Client: The target is DNA recombination-mediator protein A from Bacteroidota, perhaps only one domain of it.
Target sequence: MILGITGHQDLKSFNLDWIKFTVNNFLKENDIIKGLSSLAIGSDQLFCRQLIKKNIPYDVIIPCDNYISTFKTLKDSESFLGLLNMSKGIYTLNFDKPSESAFYSAGIEIVNKASVIIAIWDGKPAKGLGGTGDIVKIALQQKKSVYHINPVNEQSKYLISP
Starting minibinder, 91 residues: NDRDRDRLRNRIVFRALKRLVERVIDELDDYISRGINDEDREDLIERIADMLEDIYDELSKKELDPDEVEEVGELLDELKDKFEEFKKLNQ

Predicted structure:
Amino acid sequence: MILGITGHQDLKSFNLDWIKFTVNNFLKENDIIKGLSSLAIGSDQLFCRQLIKKNIPYDVIIPCDNYISTFKTLKDSESFLGLLNMSKGIYTLNFDKPSESAFYSAGIEIVNKASVIIAIWDGKPAKGLGGTGDIVKIALQQKKSVYHINPVNEQSKYLISP
Amino acid sequence: NDRDRDRLRNRIVFRALKRLVERVIDELDDYISRGINDEDREDLIERIADMLEDIYDELSKKELDPDEVEEVGELLDELKDKFEEFKKLNQ
Repeated sequence: MILGITGHQDLKSFNLDWIKFTVNNFLKENDIIKGLSSLAIGSDQLFCRQLIKKNIPYDVIIPCDNYISTFKTLKDSESFLGLLNMSKGIYTLNFDKPSESAFYSAGIEIVNKASVIIAIWDGKPAKGLGGTGDIVKIALQQKKSVYHINPVNEQSKYLISP
Repeated sequence: NDRDRDRLRNRIVFRALKRLVERVIDELDDYISRGINDEDREDLIERIADMLEDIYDELSKKELDPDEVEEVGELLDELKDKFEEFKKLNQ
């Protein structure tokens, strides 16, 4: 199983221990070859930290040049760099600067390479291009399995493909 | 192959590290210019000291070519000089 991540960047209002526990249980119950992430703040980094705890390798999809500049604080930039340094491989998309198109393309690349997607997602439509809801929709359209971790109601299940 | 993939990964990580160091130098220049309160100053000193330690540890593990070693060394020397100047504020 090649496992990709999509999910919310702002997890402040949620029970993080429940999210971490739920991700960890999924990793225990499945044979994961590697993870795929862009190391965005929030869900992506939470996911990769759980992979590290389980000694599961991950590859990183870098959406654009100067991606590190999108991390708001010095602490967030250091977190990104640390996780990037622990990755097994890196794929860089051909965008020259941060943009919604670059982030959307990175999400699509994760879906294309993964067999299963974890979505840490409130279930609501995306507010902009490439939000979690857009990536989940594309994953289901490509007949990929999506494991929905809903932090609002603290439930998790596979979504049914149309 | 694994060697080519490792070299590409290290180059990308090195570029990200370079940009992080450049950002810290710029922030230090800004604070040296306009000042900073004592509490924020002490927090920033601790974080930069920790960051420098982490950078040296990671660089000791990387296979860098001579140009990369020189470039990182020059940036780290600049960062160290700015950091020492920053630590002397309000002394």
How does this design sit on the target?

Consultant: It lays two helices against the target. In helix 1, binder R9 H-bonds to the backbone of target N85, I12 and V13 cover I90 and L84, L17 and L20 rest on L81, R19 pairs with D65, and R23 H-bonds to S77 and to the backbone of F71 and K72. In helix 2, R47 pairs with target E78 and E58 H-bonds to N85. Every structure and every outcome discussed here is computed, not measured, and could be wrong. This design is the first reference.

Client: Take R19K with L20E, both in helix 1. Does the pair sacrifice binding strength?

Consultant: Yes, predicted strength is sacrificed, and the reference stays. R19 has a salt bridge to target D65 and L20 rests on L81. In the mutant, neither new residue has a reliably placed contact. A likely reason is that E20 puts a charge where a greasy side chain met leucine, but the two mutations aren't separated.

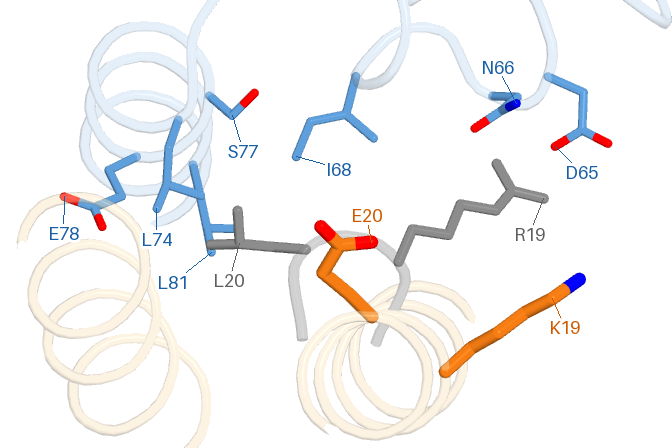
R19K and L20E near target D65, I68 and L81, with the old side chains gray, the new ones orange and the target's residues blue, laid onto the earlier design's pose. The close-ups each come from a single predicted structure, whose polar contacts are dashed; only those that persist from model to model count as bonds in the text.

Client: Next is K18R, also in helix 1. Is this mutant predicted to bind more strongly?

Consultant: No, it appears comparable, so the reference doesn't change. Neither K18 nor R18 holds a steady contact with the target. The swap also keeps the positive charge, which probably explains why so little happens.

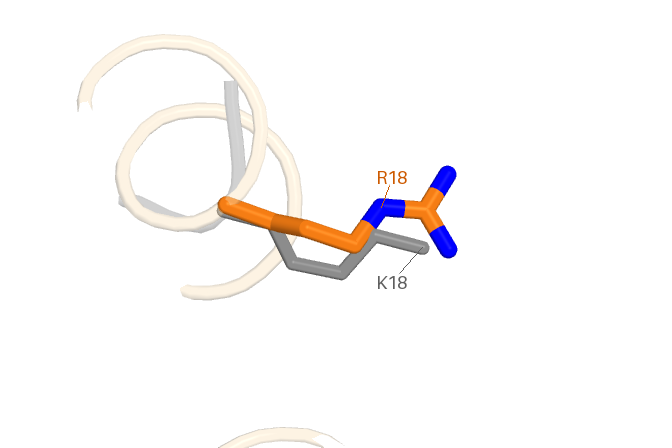
K18R, with no target residue close enough to be drawn.

Client: If the R9T mutant were made, would it lose grip on the target?

Consultant: Yes, its grip is predicted to loosen, and R9 stays. That arginine H-bonds to the backbone of target N85 and lies against K88 and I90. With T9, the model can't place the interface dependably. Threonine is short and uncharged, so it probably can't replace that reach.

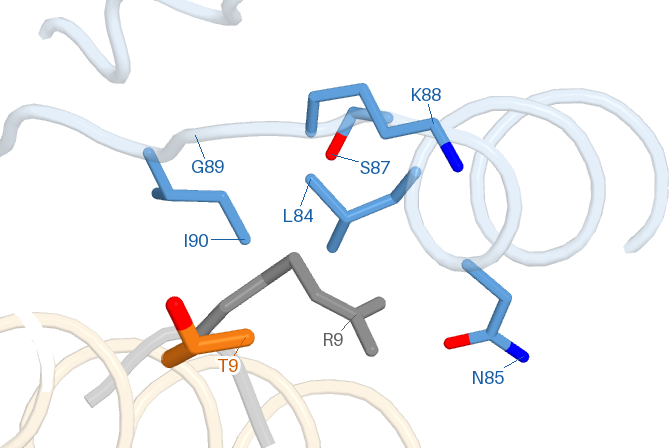
R9T beside target N85, K88 and I90.

Client: Should L17A plus R23E, two helix 1 mutations, go into the affinity-maturation round?

Consultant: No; together they are predicted to undermine binding, and neither is carried forward. L17 covers target L81. R23 H-bonds to S77 and to the backbone of F71 and K72, and also touches T73. The mutant gives no trustworthy picture of either new side chain. Reversing the charge at 23 plausibly costs those H-bonds, though the pair doesn't show how much each mutation contributes.

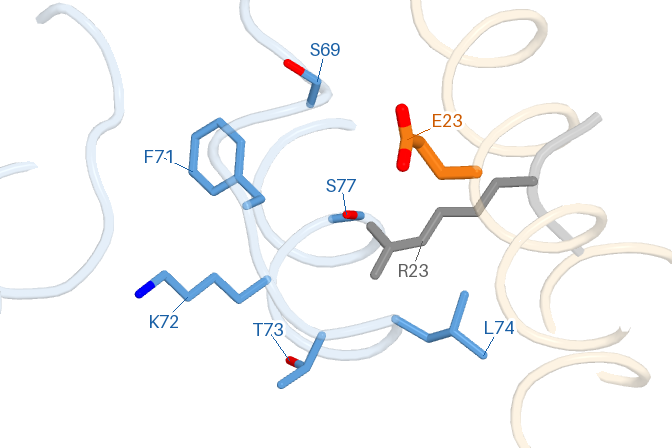
R23E near target F71, K72, T73 and S77.

Client: Is R19I with R23A an upgrade over the reference?

Consultant: No, it's a predicted downgrade, and the reference holds. R19 loses its charge, and with it the means to pair with target D65. R23 shrinks to alanine, which can't make the side-chain H-bonds to S77 and the loop backbone. The modelled complex becomes uncertain, and the blame can't be divided between the two.

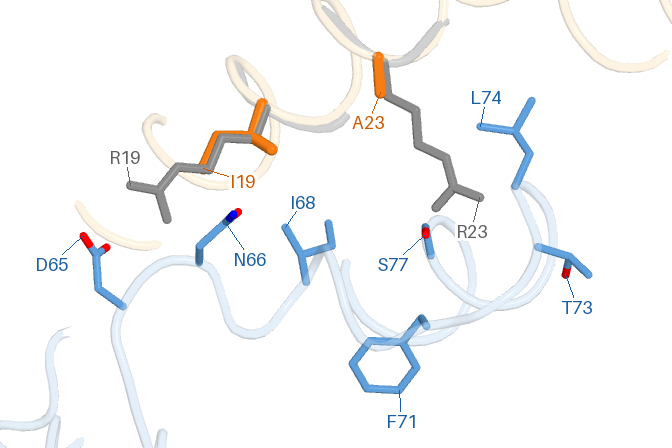
R19I and R23A near target D65, F71 and S77, laid onto the earlier design's pose.

Client: R15Y, in helix 1: does it sacrifice binding strength?

Consultant: Yes, the prediction is a loss, so R15 stays. The contacts don't explain it. R15 has no steady contact with the target to lose, yet with Y15 the binding arrangement is no longer well defined.

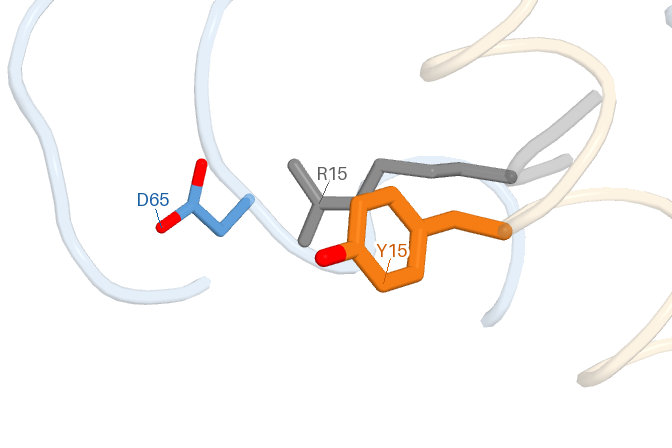
R15Y, with target D65 drawn.

Client: Now A16I in helix 1 with E58H in helix 2. Is this mutant predicted to bind more strongly?

Consultant: No, it appears comparable, and the reference is kept. A16 only grazes target I68, L81 and L84, while I16 settles against I68 and F80. H58 keeps the H-bond to N85 that E58 makes. R9 gains H-bonds to the backbone of L84 and S87, but V13 lets go of N85. The extra greasy contact at 16 brings no clear predicted benefit.

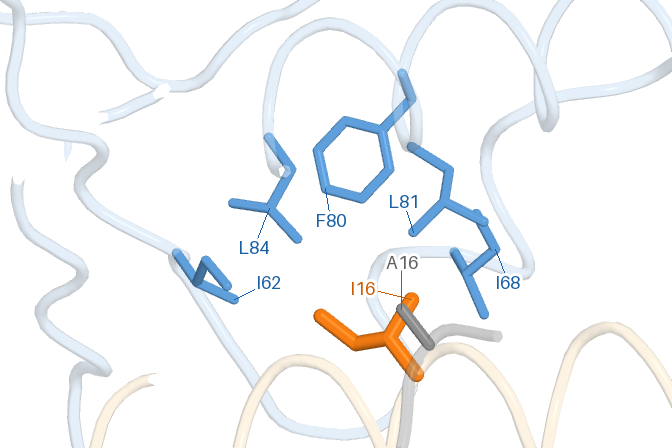
A16I near target I68, F80, L81 and L84.

Client: If R23W were made, on its own this time, would the mutant lose grip?

Consultant: Yes, a looser grip is predicted, and R23 remains. Here the position is tested alone. Tryptophan is large but uncharged, so it probably can't stand in for arginine's H-bonds to S77 and to the backbone of F71 and K72. No dependable contacts replace them.

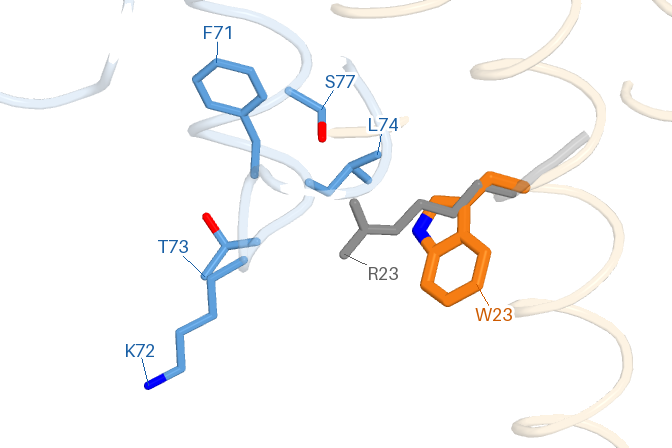
R23W near target F71, K72, T73 and S77, laid onto the earlier design's pose.

Client: Should I12L in helix 1 and E58K in helix 2 go into the affinity-maturation round?

Consultant: No; the pair is expected to undermine binding, and the reference stands. I12 packs against target I90, and E58 H-bonds to N85. Neither L12 nor K58 lands in a position the model is sure of. Leucine is about as greasy as isoleucine, while K58 reverses a charge, but nothing here shows which one does the harm.

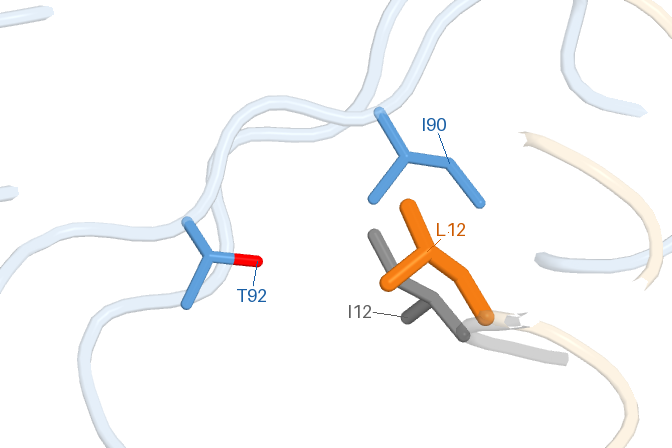
I12L beside target I90 and T92.

Client: E58Q, alone. Is it an upgrade over the reference?

Consultant: Yes, it's a predicted upgrade, and E58Q is carried forward in the new reference. The contacts don't explain why: E58 H-bonds to target N85, whereas Q58 only brushes it. What plainly changes is that a negative charge becomes a neutral, polar side chain of similar size.

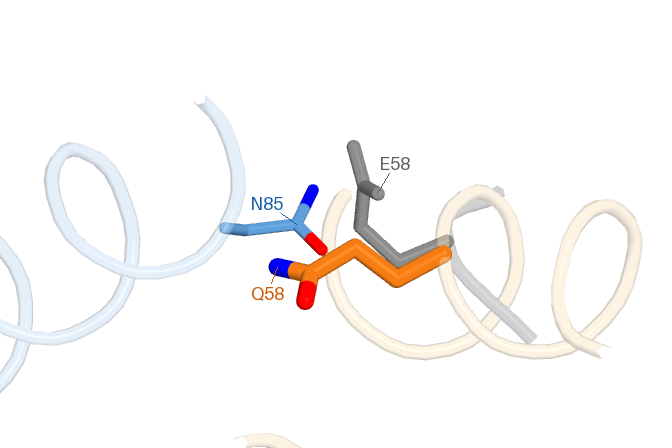
E58Q beside target N85.

Client: On that reference, add N1S, in the loop at the start of the chain, and R19E. Does this sacrifice binding strength?

Consultant: Yes, some strength is predicted to go, so neither mutation is kept. Residue 1 has no steady contact with the target before or after. R19 pairs with target D65 and also touches N66 and I68; E19 keeps only I68, while L20 picks up I68 too. Losing the salt bridge is a plausible cause, since glutamate carries the same charge as D65.

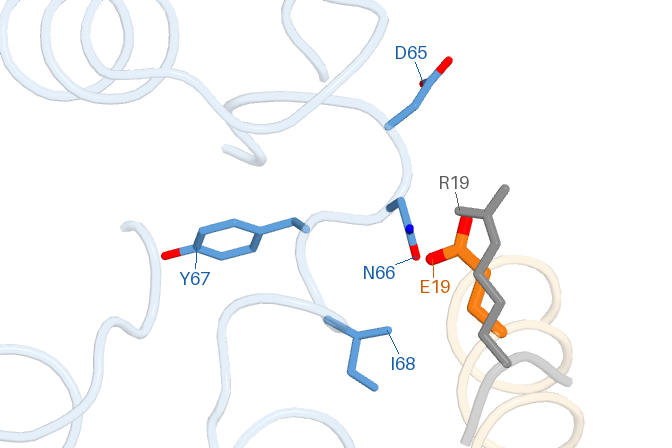
R19E near target D65, N66 and I68.

Client: Now R19E with L17A. Is this mutant predicted to bind more strongly?

Consultant: Yes, it appears to bind far more strongly, and both mutations join E58Q in the reference. E19 again gives up the salt bridge to target D65, but here it H-bonds to N66 and rests on N66 and I68. A17 only skims L81. In helix 2, L44 now meets K75, I48 meets L74 and R47 lies along E78, while K62 loses its H-bond to N85. Trimming residue 17 may let the helices settle differently, but L17A isn't tested alone, so the gain belongs to the pair.

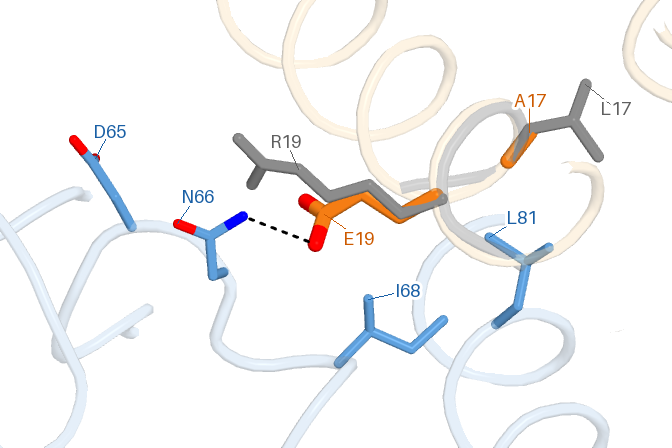
R19E and L17A near target D65, N66, I68 and L81.

Client: If L20T were made on this reference, would the mutant lose grip?

Consultant: Yes, its grip is predicted to loosen greatly, and L20 stays. The leucine packs on target S77 and L81. Threonine is smaller and more polar, so it probably fills that greasy contact poorly, and the modelled interface loses its definition.

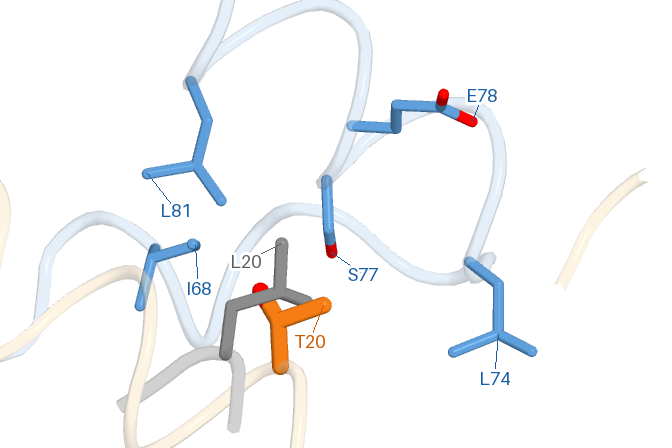
L20T near target S77 and L81.

Client: Should L52F, in helix 2, go into the affinity-maturation round?

Consultant: No; it seems to undermine binding badly in the prediction, and the reference is unchanged. L52 merely grazes target L81, and F52 reaches nothing on the target. Elsewhere, E19 loses its H-bond to N66 and L44 leaves K75, while A17 gains L81 and V24 gains L74. Those mixed shifts don't account for so large a drop.

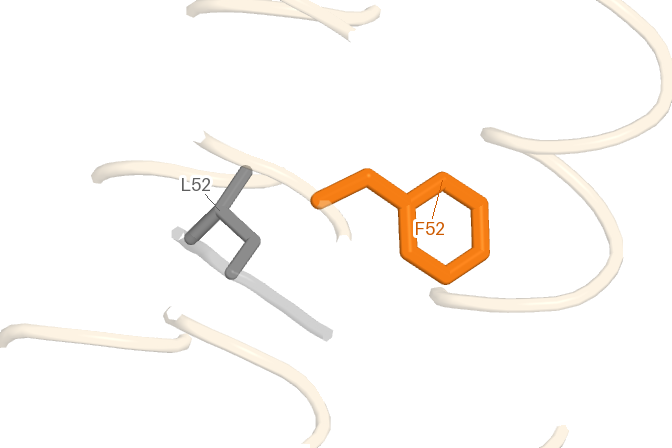
L52F, with the old binder laid onto the new pose and no target residue close enough to be drawn.

Client: Is R9K with R47H an upgrade over the reference?

Consultant: No, it's a large predicted downgrade, and both arginines stay. K9 keeps the H-bonds to the backbone of target N85 and S87, and still touches I90. H47 swaps the salt bridge to E78 for an H-bond and moves onto K75. Weaker charge pairing at 47 is a plausible cause, but the two mutations come together.

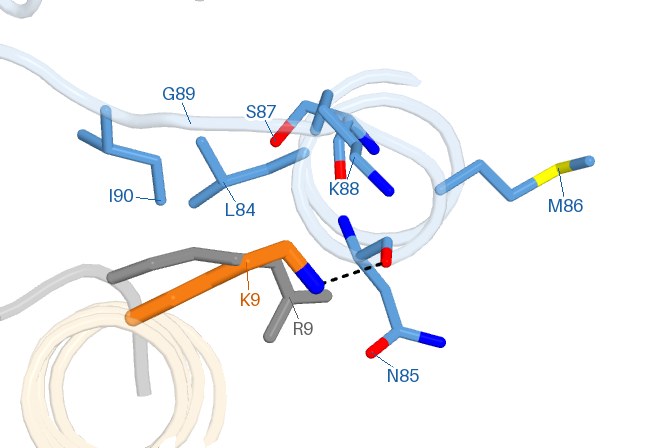
R9K near target N85, S87 and I90.

Client: V13I, in helix 1: does it sacrifice binding strength?

Consultant: No, predicted strength is preserved, and the reference keeps V13. Valine packs on target L84 and N85; isoleucine keeps L84 and trades N85 for I90. Both are greasy and branched, which probably makes them interchangeable here.

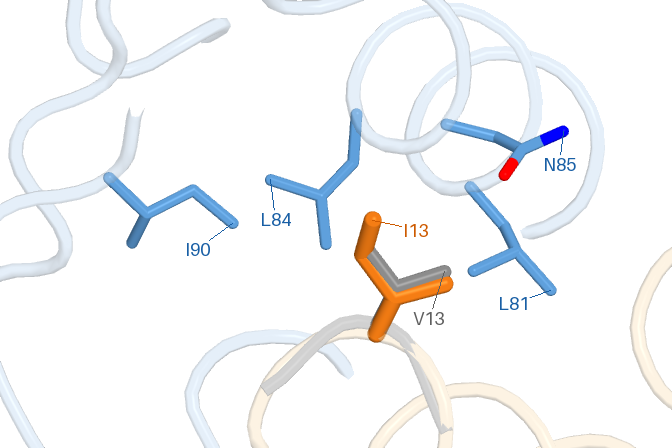
V13I near target L84, N85 and I90.

Client: And L8E with E19D, both in helix 1. Is that mutant predicted to bind more strongly?

Consultant: No, it appears comparable, so the reference stands. L8 barely meets target I90, and E8 has no steady contact. D19 still packs on I68 but drops the H-bond to N66, perhaps because aspartate is shorter. R9 also picks up K88.

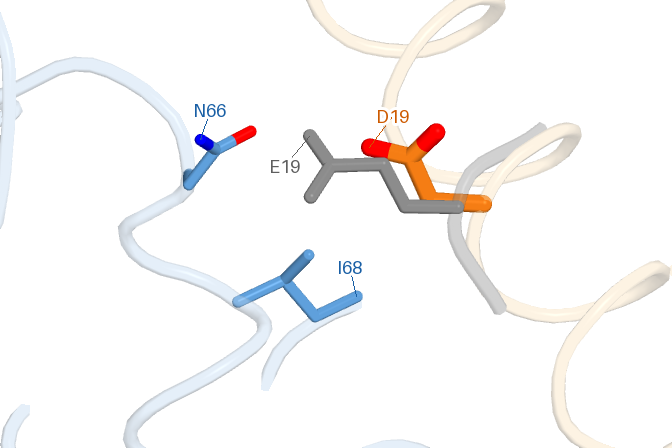
E19D beside target N66 and I68.

Client: Which design comes out best overall?

Consultant: The reference carrying L17A, R19E and E58Q. It is predicted to bind far more strongly than the starting design, and its modelled interface is well defined.
Final design: NDRDRDRLRNRIVFRAAKELVERVIDELDDYISRGINDEDREDLIERIADMLEDIYDQLSKKELDPDEVEEVGELLDELKDKFEEFKKLNQ

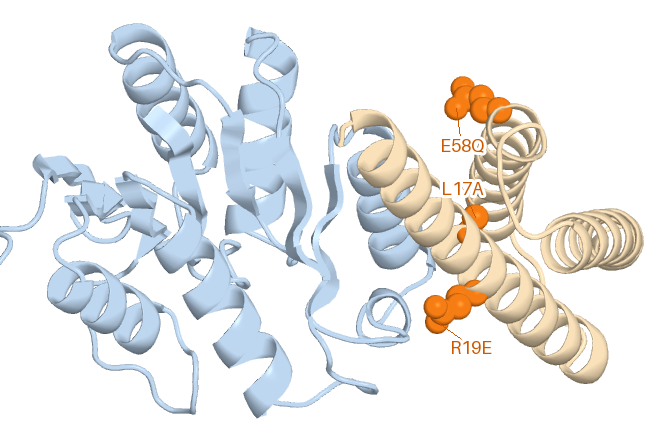
The whole final complex, target pale blue and binder pale orange, with the side chains that differ from the start as orange spheres.

Client: So what does this target want from a binder?

Consultant: The predictions favor a helix 1 that alternates greasy and charged contacts. R23 is the clearest need: glutamate, alanine and tryptophan all fare worse there, tryptophan on its own. Its partners are target S77 and the backbone of F71 and K72. Position 9 wants a long, positive side chain reaching the backbone near N85. Threonine fails, and lysine keeps the contacts but is tested only alongside R47H, so arginine is the safer choice.

Position 20 wants leucine against target L81, not a small polar residue. Position 13 accepts valine or isoleucine, and I12 is best left alone, since leucine is tested only in a losing pair. In helix 2, the predictions favor keeping R47 opposite E78 and avoiding phenylalanine at 52. Glutamine at 58 is the one gain seen in isolation.

Position 19 needs more caution. Glutamate does well beside A17 but poorly beside S1, so the surroundings seem to matter. Even residues away from the target deserve care: K18R is harmless, yet R15Y is not.